Target, a DUF4440 domain-containing protein from Granulicella: MLSAADKREIVAVVHGFEDAWAKRDMDAFRAMLTEDCDWVNIVGMHWHGREEVTEMHRVLLEGRYKGVNVHTLSHEESEIAPGVALVVQKSQLDDFTTPDGHLVKGLQNMGIMVLVKRDGKWLIRASENSSIDPRASMKPPAQ

Starting binder, a nanobody (VHH): QVQLVESGGGLVQPGRSLRLSCAASGYSFRLFWFAWYRQAPGKQRELVASIDDKGSTNYADSVKGRFTISRDNGKNTVYLQMNSLKPEDTAVYYCNVIVGDYWGQGTQVTVSS

Co-folded model of the target and the binder:
Amino acid sequence: MLSAADKREIVAVVHGFEDAWAKRDMDAFRAMLTEDCDWVNIVGMHWHGREEVTEMHRVLLEGRYKGVNVHTLSHEESEIAPGVALVVQKSQLDDFTTPDGHLVKGLQNMGIMVLVKRDGKWLIRASENSSIDPRASMKPPAQ
Amino acid sequence: QVQLVESGGGLVQPGRSLRLSCAASGYSFRLFWFAWYRQAPGKQRELVASIDDKGSTNYADSVKGRFTISRDNGKNTVYLQMNSLKPEDTAVYYCNVIVGDYWGQGTQVTVSS
Repeated sequence: MLSAADKREIVAVVHGFEDAWAKRDMDAFRAMLTEDCDWVNIVGMHWHGREEVTEMHRVLLEGRYKGVNVHTLSHEESEIAPGVALVVQKSQLDDFTTPDGHLVKGLQNMGIMVLVKRDGKWLIRASENSSIDPRASMKPPAQ
Repeated sequence: QVQLVESGGGLVQPGRSLRLSCAASGYSFRLFWFAWYRQAPGKQRELVASIDDKGSTNYADSVKGRFTISRDNGKNTVYLQMNSLKPEDTAVYYCNVIVGDYWGQGTQVTVSS
């Protein structure tokens, strides 16, 4: 059971990610990660450690997501062990146009973060994100 | 900022080979996934081949067995070896960094008698 103070700190990490993205503040983002952070992105790339995770977010924000912000739509946090929390979150990107001219509207992601408390501070130890596919609810599987 | 420069295109006869190169600048070549795309006049840009950071590859059915994508992390370069070329392979070939969505300017390949 997370304390009220721990919940506030964990929620601050969730919005801190959103804020660092908006400001393109890679130093702030880097400071939110454990040294050994694992990150799996929406296309299945796995980045190992704080330095790789930070650099690859910089690559994304300078390229495909230049001028594009992320917005947290919902978050649920729970304790899974002493000093270890799970966050399940839904987010949405601004509309954007890809370099080859394709308009992407209303892209939503569902993600999981594992946070750990180290020296009184909650840090991201692992993250995985998936794109929400609205077509997945169109037809149930055949029996 | 990632920049990609393709080279090695040209005019060749059917059945011959070409090797395309994509020189990548930037800090993180070894972490990138790369793809080659091509676009013939009046057609949509299509995926030809891809290679991940560990060297695992995928190919379009139309090029399987004829084309080979490879990478050299020491030279920051991705290659497309194109064997048994056919007139339908005529296109501008583009190098792409998957995730980040960076593109080169393209190199023309023309296969004709």

The site on the target combined a helical stretch, carrying acidic E51, E52, E55 and E62 and nonpolar M56, V59 and L60, with strand and loop residues from N41 to W47. Loops bearing G63, R64, Y65 and P99 also contributed. The starting binder met this surface mainly through CDR1 and CDR3. Residues are numbered sequentially along each chain, not by an antibody convention.

All structures and outcomes described here were predicted, and none rested on a binding measurement. Each candidate was made from, and compared with, the best design up to that point, called the template.

## Candidate 1: S28M+I98W+V99F

In the starting binder, S28 of CDR1 hydrogen-bonded to target E55. In CDR3, I98 had no stable contact and V99 lay against target M45 and L60. Swapping in S28M+I98W+V99F gave a stronger predicted binder, which became the template.

M28 lay along target E51, E52 and E55, and W98 reached target V43 and M45. F99 kept the valine's partners and added target I42, V43 and R64, while binder V2 met target V59. The larger side chains probably buried more nonpolar surface, although this candidate could not apportion the gain among them.

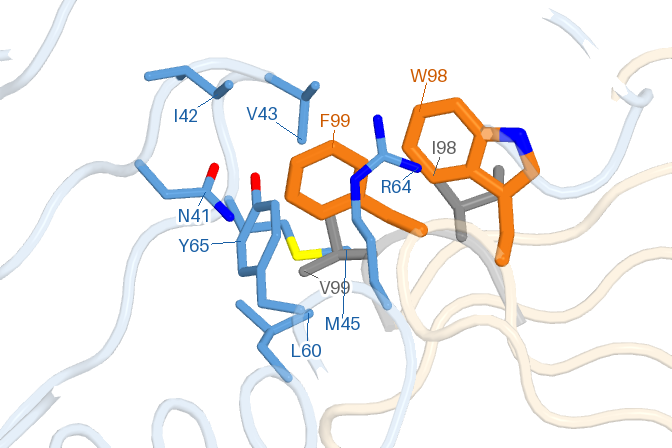
V99F and I98W near target I42, V43, M45, L60 and R64, with old side chains in gray, new ones in orange and target residues in blue. Dashes in these pictures mark polar contacts in a single prediction; the description keeps to bonds found in a majority of the models.

## Candidate 2: G100I

Binder G100, in CDR3, formed a main-chain hydrogen bond with the backbone of target R64. When G100I was assessed, the binder outperformed the template in predicted binding, and the substitution was carried forward.

I100 preserved that bond and placed its side chain against target V59 and L60. Elsewhere, binder Q1 gained a backbone hydrogen bond to target E62, and binder M28 reached target M56. Isoleucine likely covered a hydrophobic patch that glycine had left open, and its branching may also have stiffened the loop.

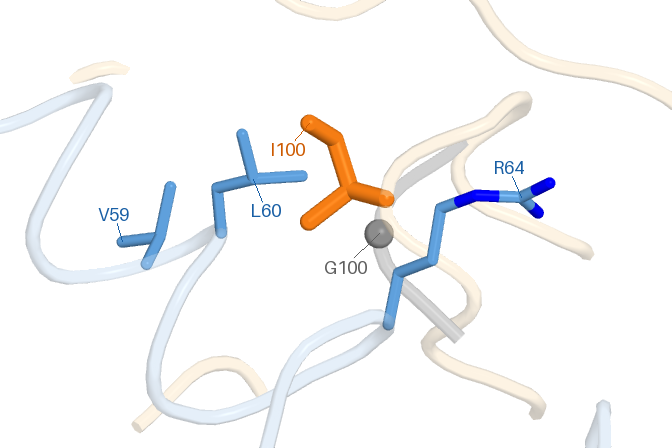
G100I with target V59, L60 and R64.

## Candidate 3: M28S+F99V+I100G

These substitutions restored three starting residues. In the template, M28 touched target E52, E55 and M56, F99 touched target I42, V43, M45, L60 and R64, and I100 engaged target V59, L60 and the R64 backbone. Predicted affinity after M28S+F99V+I100G was greatly reduced, so the template was retained.

S28 again hydrogen-bonded to target E55. V99 shifted onto target M45, M56, V59 and L60 and took over the backbone bond to R64, while G100 only grazed the surface. Binder W33 and W98 gained contacts, but Q1, D101 and Y102 lost some. CDR3 appeared to have settled differently, and W98 alone evidently could not sustain the template's advantage.

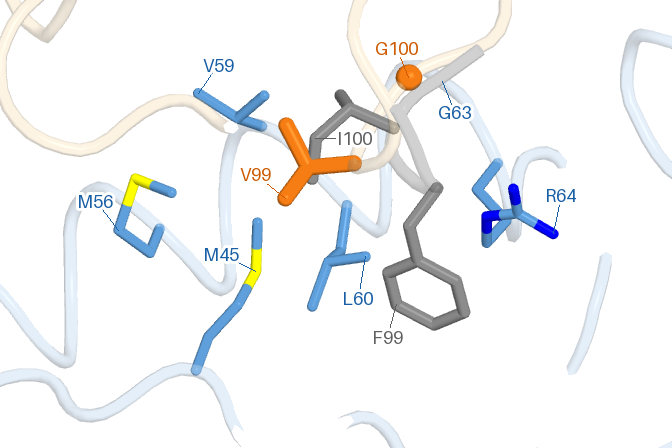
F99V and I100G with target M45, M56, V59, L60, G63 and R64, the old binder superimposed on the new pose.

## Candidate 4: W33Q+W98Y+D101E

Binder W33 rested on target G44 and M45, and W98 on target V43. Binder D101 lay against target R64 and P99 and formed a salt bridge with the arginine. With W33Q+W98Y+D101E swapped in, the binder ended up far weaker in the prediction and was set aside.

Q33 made only glancing contact with target M45, and Y98 met M45 in place of V43. E101 still touched target P99, but it lost the salt bridge and approached the like charge of target D100. Binder Y102 also lost its packing against target V59. Reduced aromatic cover and charge repulsion were both plausible causes, and they could not be separated.

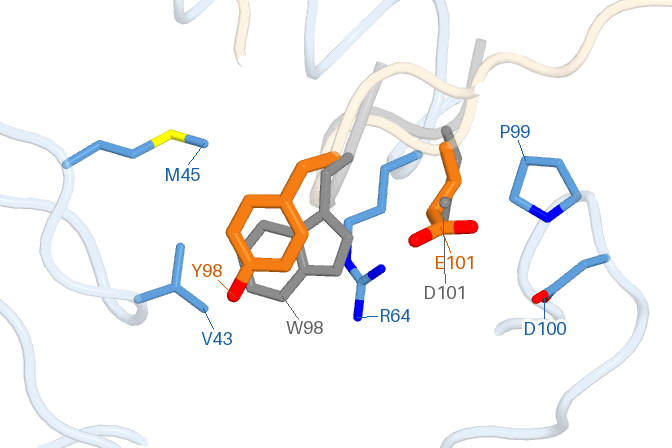
D101E and W98Y with target V43, M45, R64, P99 and D100.

## Candidate 5: I100V

Binder I100 covered target V59 and L60 and bonded through its backbone to target R64. On assessment, I100V was predicted to perform about like the template, which kept its isoleucine.

V100 reproduced all of these interactions. A branched nonpolar side chain seemed sufficient here, with the extra carbon of isoleucine adding little.

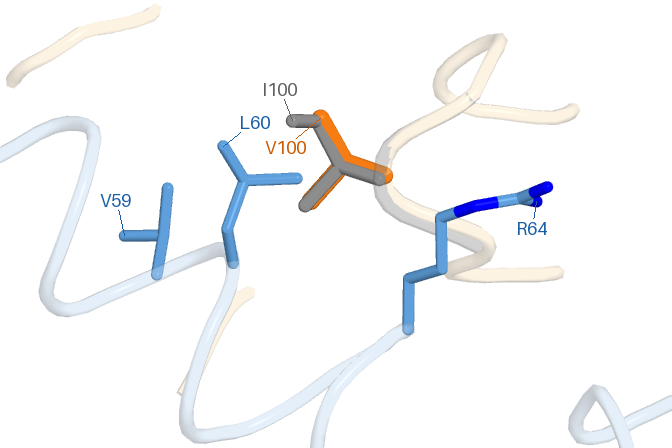
I100V with target V59, L60 and R64.

## Candidate 6: Y102K

Binder Y102, in CDR3, lay over target V59, E62 and G63 and hydrogen-bonded to the backbone of V59 and G63. Computed affinity after Y102K fell sharply, and the substitution was dropped.

K102 made no persistent contact, even with acidic target E62. A flexible, charged chain probably favored solvent and could not replace a flat ring resting at the end of the helix.

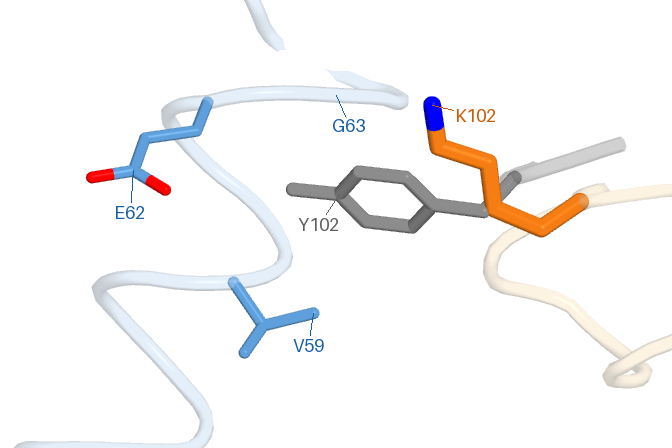
Y102K with target V59, E62 and G63.

## Candidate 7: F99Y+I100D+Y102L

Binder F99 sat among target I42, V43, M45, L60 and R64, I100 covered target V59 and L60, and Y102 engaged target V59, E62 and G63. Introducing F99Y+I100D+Y102L left a much weaker predicted binder, and the template stood.

The binder could not be placed reliably, so no new contacts could be assigned. A hydroxyl and a charge directed at largely nonpolar surface, together with loss of the ring at 102, could each have been costly, but none was isolated.

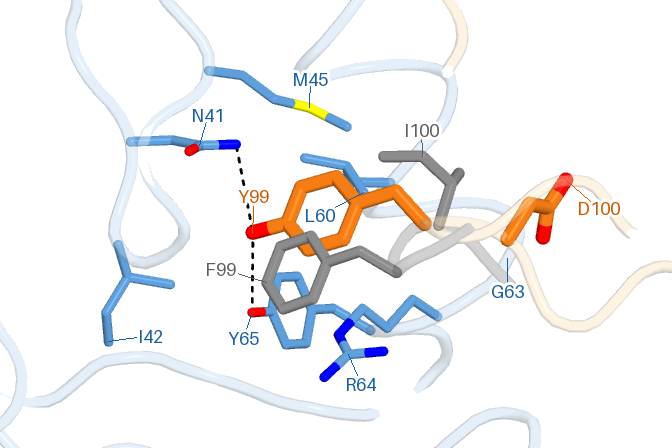
F99Y and I100D with target I42, M45, L60, R64 and neighboring residues.

## Candidate 8: Y102W

This substitution exchanged the binder tyrosine lying on target V59, E62 and G63 for a larger aromatic residue. Assessed against the template, Y102W performed about equally in modelled binding, and tyrosine was retained.

W102 contacted target E62 and G63 and hydrogen-bonded to the V59 backbone, though no longer to that of G63. The position therefore seemed to accept either ring, perhaps because both pair a flat face with a hydrogen-bond donor.

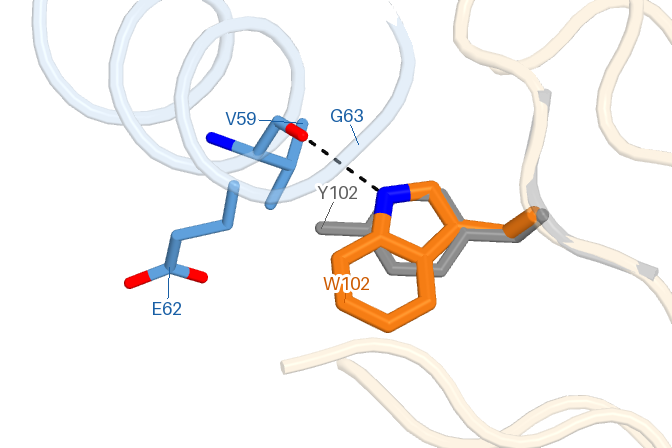
Y102W with target V59, E62 and G63.

## Candidate 9: D101H

Binder D101 touched target P99 and paired with the positive charge of target R64. Expected affinity after D101H was much lower, and aspartate stayed.

H101 kept only the contact with target P99. The bond from binder Q1 to target E62 disappeared, as did the packing of binder Y102 against target G63. Loss of the salt bridge was the likely cause, consistent with candidate 4, in which the longer glutamate also failed to form it.

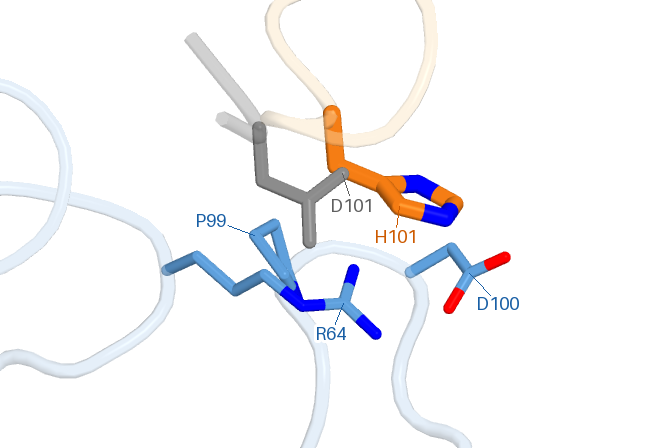
D101H with target R64, P99 and D100.

## Candidate 10: F99L

The ring of binder F99 spanned target I42, V43, M45, L60 and R64. Swapping in F99L produced a binder predicted to be far weaker, which was not kept.

L99 still reached target V43, M45 and L60, but not I42 or R64. Binder I100 lost its backbone bond to target R64, D101 its packing against that residue, and Q1 its bond to target E62. Hydrophobicity alone appeared insufficient, and the size and shape of the phenyl ring probably helped seat the rest of CDR3.

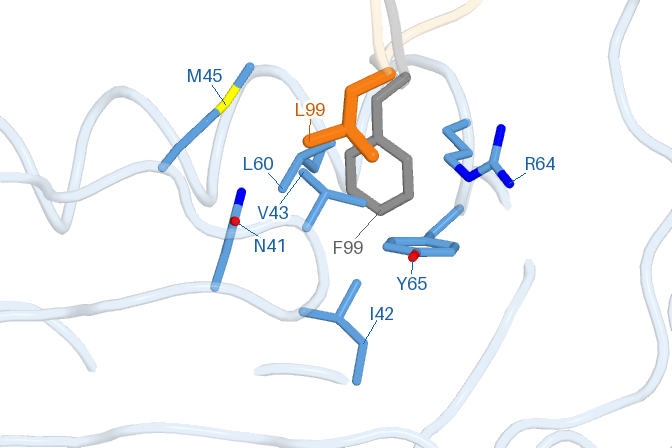
F99L with target I42, V43, M45, L60, R64 and neighboring residues.

## Candidate 11: Y102N

Binder Y102 offered both a ring and a hydroxyl to the target surface at V59, E62 and G63. When Y102N was assessed, it underperformed the template in predicted binding and was discarded.

N102 held no lasting contact. Binder I100 lost its backbone bond to target R64, D101 its packing there, and Q1 its bond to target E62. Asparagine can donate hydrogen bonds, but it was presumably too short to reach the tyrosine's partners or cover them.

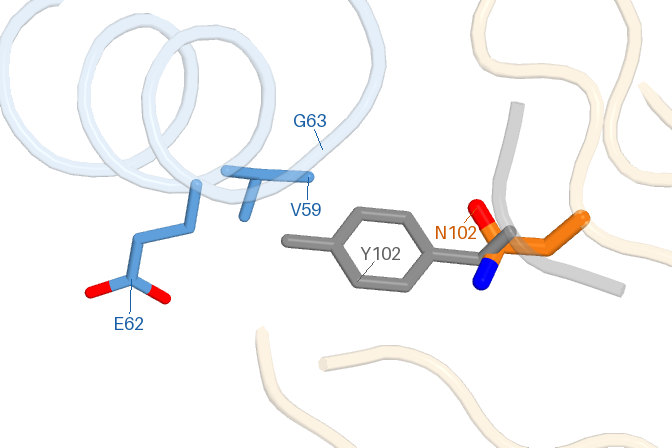
Y102N with target V59, E62 and G63.

## Candidate 12: Y27F+R30S+Y102I

In CDR1, Y27 leaned on target E55 and R30 formed a salt bridge with target E52, while Y102 of CDR3 engaged target V59, E62 and G63. Predicted affinity after Y27F+R30S+Y102I was reduced, leaving the template in place.

F27 moved to target V59, S30 had no stable partner, and I102 touched only target G63. Binder V2 met target E62, and binder G26 and M28 gained backbone hydrogen bonds to target R58 and E55, respectively. However, binder Q1, M28 and F99 lost their respective links to target E62, M56 and M45. The new contacts apparently did not offset the losses, although no single substitution could be blamed.

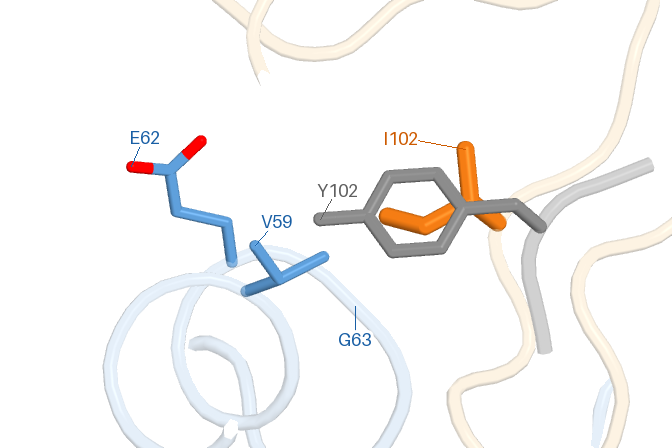
Y102I with target V59, E62 and G63.

## Candidate 13: L31I

Binder L31, in CDR1, nestled against target E52 and M56. With L31I swapped in, the modelled binder ended up weaker, and leucine was kept.

I31 touched the same residues, but target M45 now contacted binder W98 instead of F99. The local contacts did not explain the result, though branching closer to the backbone may have shifted the adjacent packing.

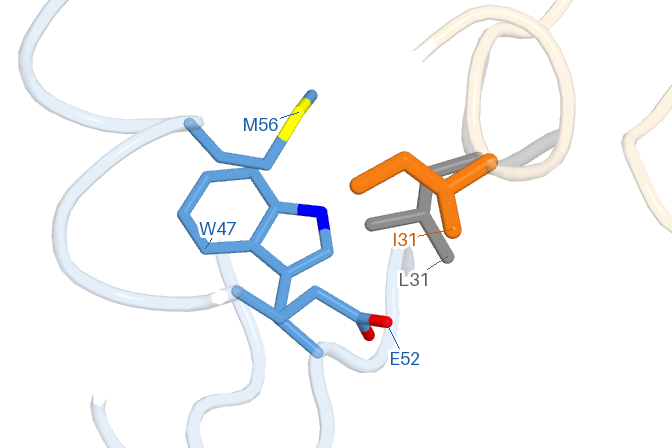
L31I with target W47, E52 and M56.

## Candidate 14: Y27K

Binder Y27 rested against target E55, on the acidic part of the helix. On assessment, Y27K outperformed the template in predicted binding and became the new template.

K27 formed no stable contact, so direct interactions did not account for the gain. One possibility was longer-range attraction between the lysine and target E51, E52 and E55, which would not require a fixed salt bridge.

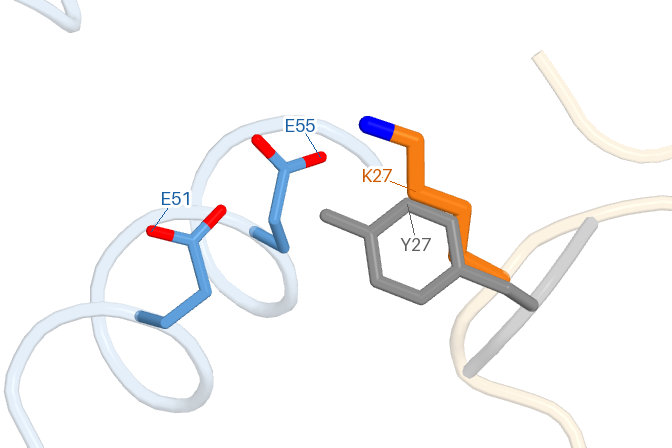
Y27K with target E51 and E55.

## Candidate 15: L31F

This substitution placed an aromatic ring where binder L31 met target E52 and M56. Computed affinity after L31F was lower, and the substitution was not adopted.

F31 kept both partners and binder W103 gained contact with target D100, but the salt bridge between binder R30 and target E52 was lost. The bulkier ring may have displaced that pair. Together with L31I, this suggested a position sensitive to side-chain shape.

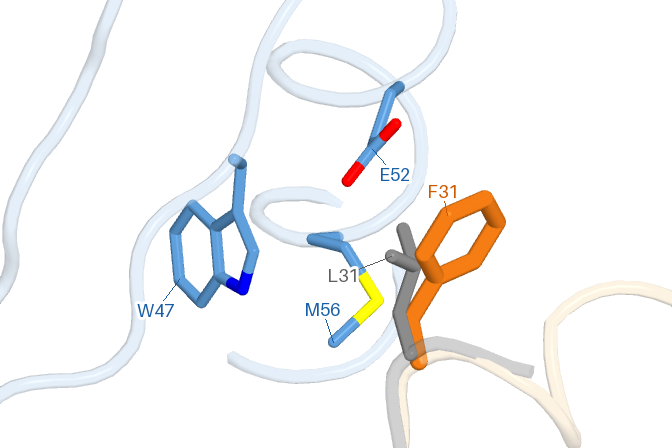
L31F with target W47, E52 and M56.

## Final design

The best design overall was candidate 14, which carried Y27K+S28M+I98W+V99F+G100I. It was predicted to bind far better than the starting nanobody, and its interface was modelled with confidence.

Final sequence: QVQLVESGGGLVQPGRSLRLSCAASGKMFRLFWFAWYRQAPGKQRELVASIDDKGSTNYADSVKGRFTISRDNGKNTVYLQMNSLKPEDTAVYYCNVWFIDYWGQGTQVTVSS

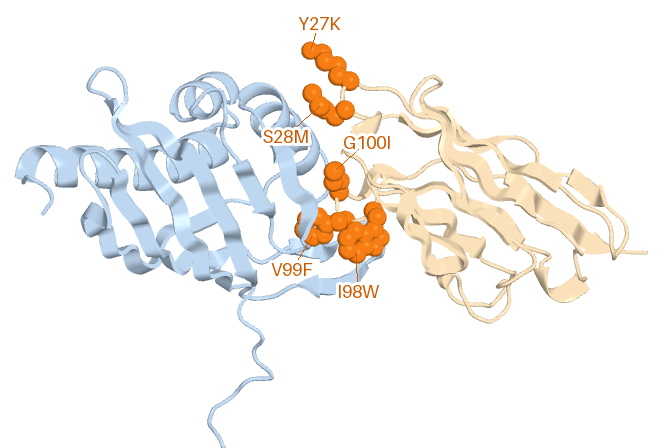
The whole final complex, with the target in pale blue, the binder in pale orange and side chains that differ from the start as orange spheres.

## What the predictions favored

The predictions favored an interface carried by binder positions 99 to 102 of CDR3. Phenylalanine suited 99, where it spanned target I42, V43, M45, L60 and R64. Isoleucine or valine at 100 covered target V59 and L60 while preserving the backbone bond to R64. Aspartate at 101 paired with that arginine, and tyrosine or tryptophan at 102 supplied a ring and a hydrogen bond to the target backbone.

Around this core, the favored binder had leucine at 31, arginine at 30 paired with target E52, and lysine at 27 on the loop facing the acidic helix. Binder M28, W33 and W98 added packing, although their individual contributions were not isolated. The predictions argued against a smaller side chain at 99, glycine at 100, loss of the salt bridge at 101, nonaromatic residues at 102, and isoleucine or phenylalanine at 31. More tentatively, since the evidence came only from combined substitutions, they disfavored polar or charged groups facing the target's hydrophobic surface at M45, V59 and L60.